Reading the interface between a minibinder and an SRPBCC family protein

A tryptophan in a short loop was the landmark of this site on the target, an SRPBCC family protein. Beside the loop lay a helical stretch rich in charged side chains, and a 65-residue minibinder spanned both. All structures and binding outcomes here were computed, not measured.

Target sequence: MKAATLLPLALATGVVSAGQPIAMAQTTALPAHVSNSFQFVVPTPLSRASALFGPEGERCWAGKHWKPEFVHPQPAEDVQGAVFTVQHGPHKSVWVNTVFDRVGGRMQYVSFIPDALVFTVEVRLSVLAPSSTKVEVTYVRTALDVAANEDVLAMGKQDAESGPEWQRSIEECLAAERKAAKQ

Starting binder: MELTEEQQERIKELIRKFLKSGGEDSSAAFSEFVEYLRKVFDEHGETPTIGDINFIFFVFPQLLN

Predicted starting complex, target first:
């Protein structure tokens, strides 16, 4: 069973809110466009941190519900130009790795669900200390149809609160890695 | 992992509470949602990652129907 099948299929429509009640004053005027950033610190050098921000590098911390299926490359590898898909119930998002600069500490992805929404996520890394890296994450989300406005706004609201859980997930991954290395 | 109907309804309620929250209350409402997910995952011997939290939140926007 997929750990993500909590309410499979019939409820996973992060795409289009066809049949969604319109609760917001501006849902029929213009497509929603929101940007939110958060930041945190991770206890690892930039050289290690830079590998964490792609579907392959995220395996230890993004969780088993994050199931990217690579189209390119084969075998799967986190590189600029990579293309993968993610299933969200009845909808599939397409992802493109647009920037994967491990030396400069910058990673960027574009993701979209056709006719519904598109977003970018950008990760910027900077050195705070030899074993401490600052991570800044910026999401920019845009509805492609006003029917998706409510979903785009909800995702943006969640983005703003995500920093502590990103940090905790990564810290747990790094702690497990260190424990394994000592054995 | 399978959720009971009661757990699914509670998750929907917590997401709705978070989405309706404003300003200073939003962090507390989000924390309440995350803590409930931790309780649910713990019943299955698991701890949720940010990926699990995002997936559940992303899947459930339609629960506001």
């Amino acid at each position: 069973m997929k750990a993500a099948t909590l309410l499979p299929l019939a409820l996973a429509t992060g795409v289009v809110s066809a049949g969604q009640p319109i609760a917001m004053a501006q849902t029929t005027a213009l497509p929603a466009h929101v940007s939110n950033s958060f930041q945190f610190v991770v206890p690892t050098p930039l050289s290690r941190a830079s590998a964490l921000f792609g579907p392959e590098g995220e395996r230890c911390w993004a969780g088993k519900h994050w199931k990217p299926e690579f189209v390119h490359p084969q075998p799967a590898e986190d590189v600029q130009g990579a293309v993968f898909t993610v299933q969200h119930g009845p909808h599939k998002s397409v992802w493109v790795n647009t920037v994967f600069d491990r030396v400069g500490g910058r990673m960027q992805y574009v993701s979209f669900i056709p006719d519904a929404l598109v977003f970018t996520v950008e990760v910027r890394l900077s050195v705070l200390a030899p074993s401490s890296t600052k991570v800044e994450v910026t999401y920019v989300r845009t509805a492609l149809d006003v029917a998706a406005n409510e979903d785009v706004l909800a995702m943006g609201k969640q983005d703003a609160e995500s920093g502590p859980e990103w940090q905790r997930s990564i810290e747990e991954c790094l702690a497990a890695e260190r424990k394994a290395a000592k054995q | 992992m399978e959720l009971t109907e009661e757990q699914q309804e509670r998750i929907k309620e917590l997401i709705r509470k978070f989405l309706k929250s404003g300003g200073e209350d939003s962090s507390a409402a989000f924390s309440e949602f995350v803590e409930y997910l931790r309780k649910v995952f713990d019943e299955h011997g698991e701890t949720p990652t940010i990926g699990d939290i995002n997936f559940i939140f992303f899947v459930f926007p339609q629960l506001l129907n």

The binder's first two helices faced target residues A154 to R168, while its third reached both that stretch and the loop around target W61. Each candidate was compared with the parent, meaning the best design up to that point.

The predicted interface for T49K was better than the parent's. In the loop before helix 3, threonine had hydrogen-bonded to the backbone of target A62 and G63. Lysine instead lay against those residues and S169, forming a salt bridge with target E172. The binder also shifted, giving its D52 hydrogen bonds to the target backbone at K64 and H65. Either change may have helped, and T49K was kept.

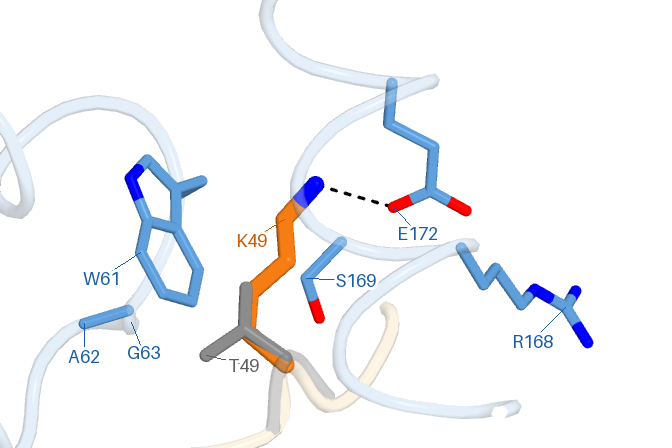
T49K near target A62, G63 and E172, with the old side chain gray, the new one orange and target residues blue. The close-ups each come from a single predicted structure, whose polar contacts are dashed; only those that persist from model to model count as bonds in the text.

With K49F applied, binding was expected to stay flat. Phenylalanine gave up the salt bridge but rested against target W61, A62, G63, S169 and E172, so packing may have compensated. The parent kept K49.

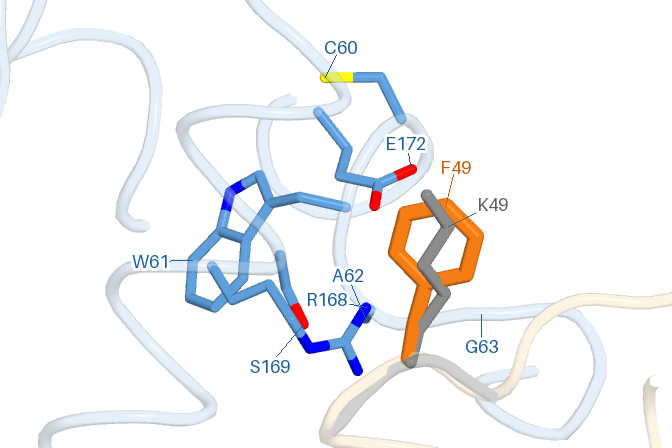
K49F beside target W61, S169 and E172.

The K49L candidate's modelled binding was on par with the parent's, and lysine stayed. Leucine contacted target W61, G63 and S169. Since lysine, phenylalanine and leucine fared alike, a side chain larger than threonine seemed to matter more than charge.

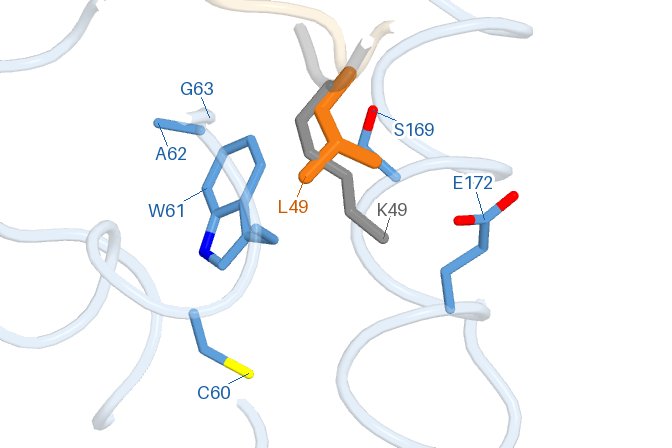
K49L beside target W61, G63 and S169.

I53S with Q62W was judged far worse in predicted binding and was dropped. In helix 3, serine replaced isoleucine's packing against target E165 with a hydrogen bond. Binder position 62 went from grazing target H91 to grazing D151. Lost nonpolar packing was a plausible cause, though this pair could not separate the mutations.

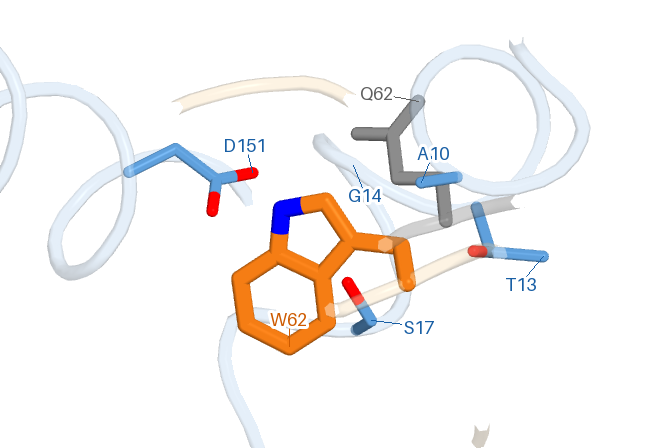
Q62W near target T13 and D151, with the old binder laid onto the new pose.

For R38V, the computed interface was likely equal to the parent's. This helix 2 arginine had formed a salt bridge with target E165 while lying against the similarly charged R168. Valine made no lasting contact, so losing an attraction and a repulsion may have cancelled out. R38 stayed.

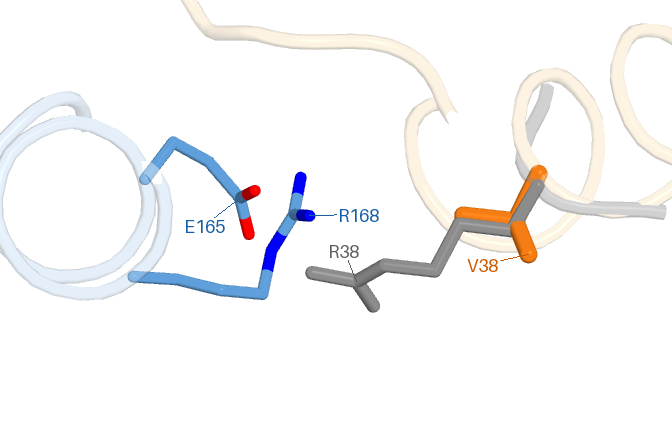
R38V opposite target E165 and R168.

Applying F18Q and T47Y sent predicted binding sharply down, and neither was kept. In helix 1, phenylalanine had covered target K157, Q158 and E161, whereas glutamine only brushed the first two. The loop tyrosine gained packing and a hydrogen bond with target R168, but the binder moved and its S26 lost a hydrogen bond to target K157. Removing the helix 1 ring may have outweighed the gain, although the tyrosine could also have contributed to the drop.

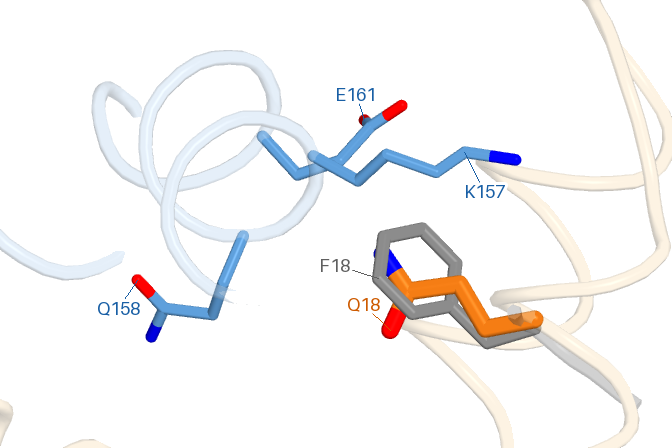
F18Q against target K157, Q158 and E161.

The candidate carrying P48L and F55Y had stronger modelled binding and became the parent. The loop leucine only skimmed target E172, where proline had made no steady contact, and the helix 3 tyrosine leaned on target H65 as phenylalanine had. The pose shifted and some contacts elsewhere disappeared, leaving the gain unexplained.

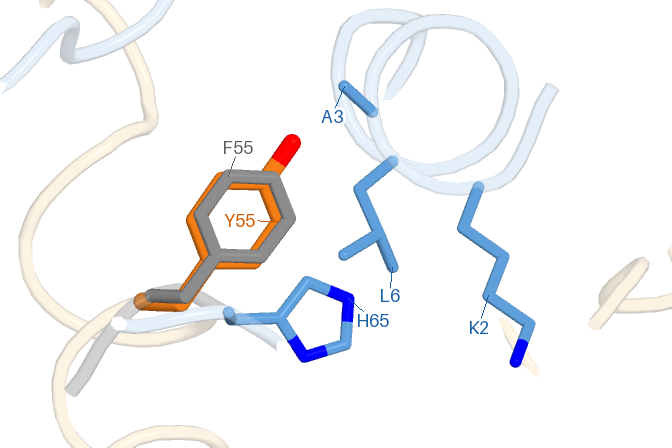
F55Y near target L6 and H65.

S27A with N65D was judged equivalent in computed binding and was not adopted. Alanine removed a hydrogen bond from helix 2 to target E161, while the binder's last residue stayed clear of the target in either form. That bond seemed dispensable, though binder D52 also regained one to the backbone of target H65.

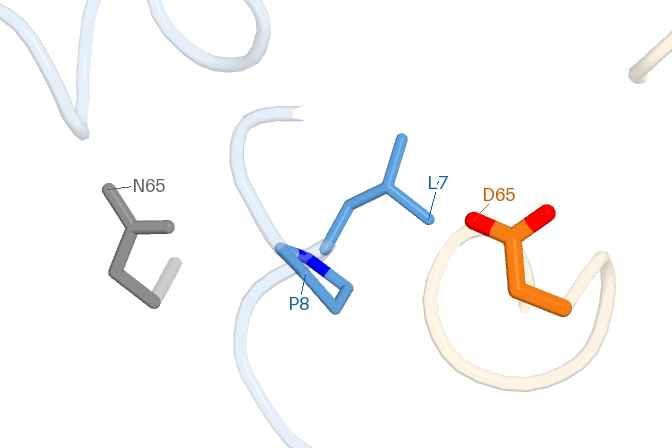
N65D with target L7 and P8, the old binder overlaid on the new pose.

The predicted interface for E46D with D52I was far worse, and the pair was discarded. The binder's loop residue E46 had made a salt bridge with target K64, and D52 in helix 3 had hydrogen-bonded to target H65. This candidate could not be placed reliably, so its contacts were unknown. Shortening one acid and making the other nonpolar may have loosened the hold on the target loop.

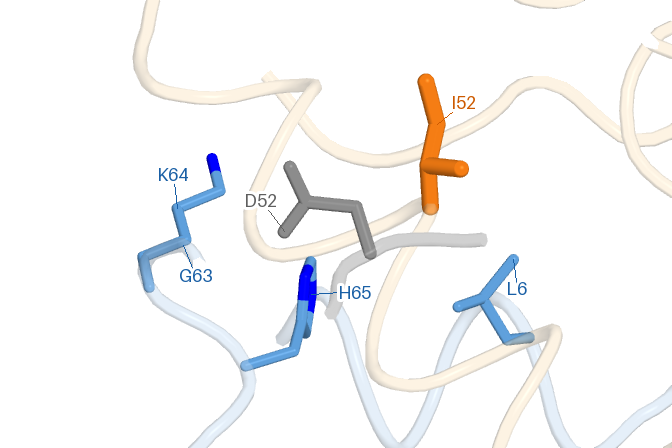
D52I near target G63, K64 and H65, with the candidate laid onto the parent's pose.

With Q8E and Y55F, binding was expected to hold level, so the parent stood. Position 8 in helix 1 had no stable contact either way, and both rings at 55 lay against target H65. The hydroxyl therefore looked unnecessary, hinting that P48L lay behind the earlier gain, provided Q8E was neutral.

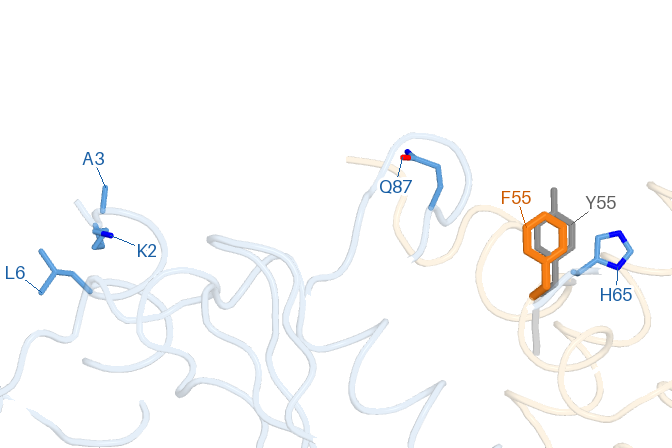
Y55F near target L6, H65 and Q87.

Modelled binding for K12W with Q62W matched the parent's, and neither was carried forward. Position 12 in helix 1 remained off the interface, and binder W62 merely grazed target P90. Tolerance of Q62W here, albeit in a different parent, pointed toward I53S as the cause of that earlier pair's large loss.

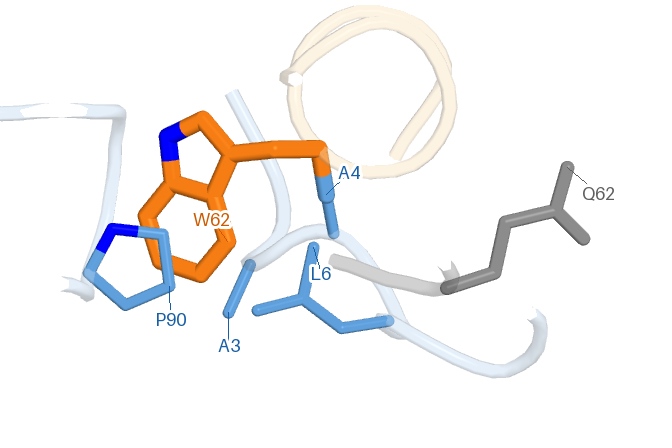
Q62W near target L6 and P90, with the old binder overlaid on the new pose.

S26Q was judged equivalent in predicted binding, and serine stayed. In helix 2, glutamine traded serine's hydrogen bond to target K157 for one to E161 and lay against both, apparently an even exchange.

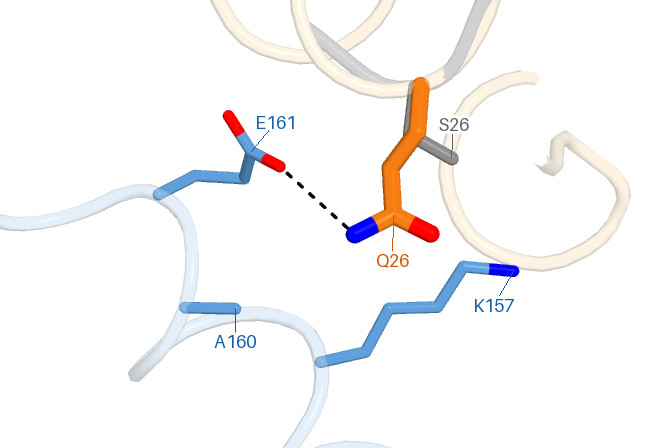
S26Q beside target K157, A160 and E161.

The computed interface for F58T with P61I was better than the parent's, and both helix 3 mutations were kept. Threonine surrendered most of phenylalanine's contact with target M155, but isoleucine settled against target D151, A154 and M155, where proline had made no lasting contact. As the pose shifted, binder Q62 gained a hydrogen bond to target D151, and binder D52 bonded to the target loop's backbone. Broader packing and removal of a helical proline may both have helped, but neither mutation was tested alone.

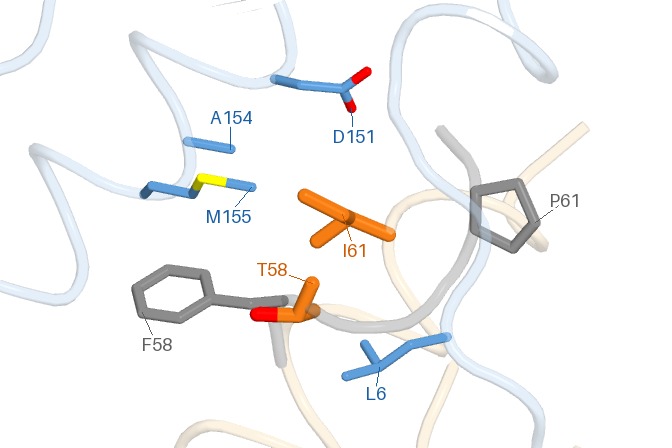
P61I and F58T near target D151, A154 and M155, with the old binder laid onto the new pose.

Adding E2M and F57Y left predicted binding flat, and the parent was retained. Binder position 2 stayed off the interface. In helix 3, tyrosine preserved phenylalanine's packing against target A154 and Q158 and added a hydrogen bond to the A154 backbone, perhaps only repaying the cost of taking its hydroxyl out of water.

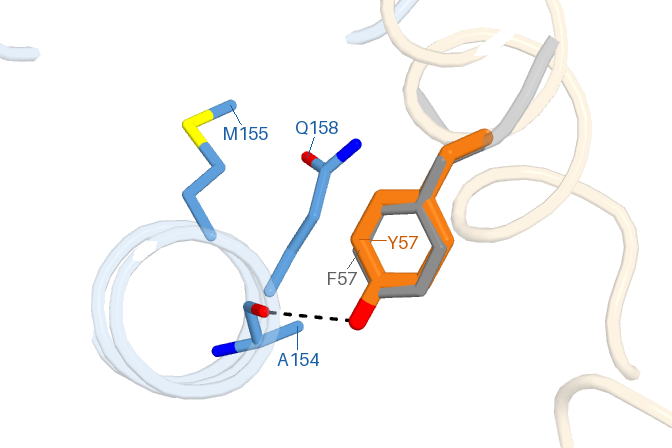
F57Y against target A154, M155 and Q158.

The candidate with S21H and F57I had weaker modelled binding and was set aside. Binder loop position 21 kept its backbone hydrogen bond to target K157. Isoleucine at 57 reached target Q158 but no longer A154, and in the shifted pose binder I61 lost contact with target D151 and A154. Loss of the ring seemed the likelier cause, though it was not isolated.

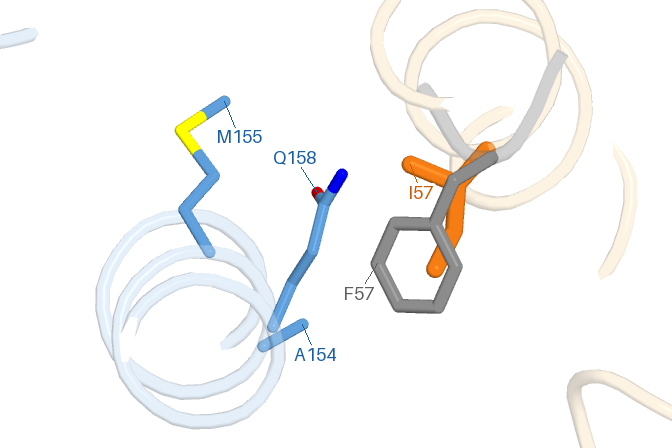
F57I with target A154, M155 and Q158.

The best design overall carried P48L, T49K, F55Y, F58T and P61I. Its predicted binding was far better than the starting binder's, and its interface was modelled with confidence.

Final binder: MELTEEQQERIKELIRKFLKSGGEDSSAAFSEFVEYLRKVFDEHGETLKIGDINYIFTVFIQLLN

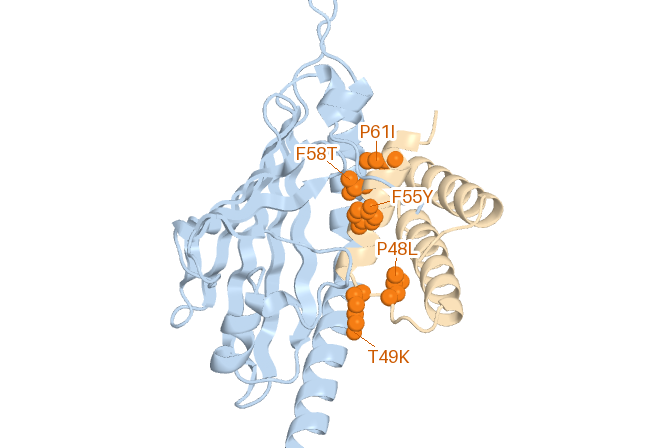
The final complex, with the target pale blue, the binder pale orange and side chains that differ from the start as orange spheres.

Taken together, the predictions favored nonpolar packing along the target's helical stretch and polar partners for its loop. In the final model, binder I50 sat against target W61 and W166, though it was never varied. Along the helical stretch, the preferred binder had aromatic rings at 18 and 57 over target Q158, isoleucine at 53 against target E165, and isoleucine at 61 on target A154 and M155. At the loop, it had the acids E46 and D52 facing target K64 and H65, with lysine, leucine or phenylalanine serving equally at 49. Binder positions 26, 27, 38, 55 and 62 tolerated the substitutions tried. The changes to avoid, all inferred from paired mutations, were removing the ring at 18 or 57, putting a small polar residue at 53, and altering both loop-facing acids together.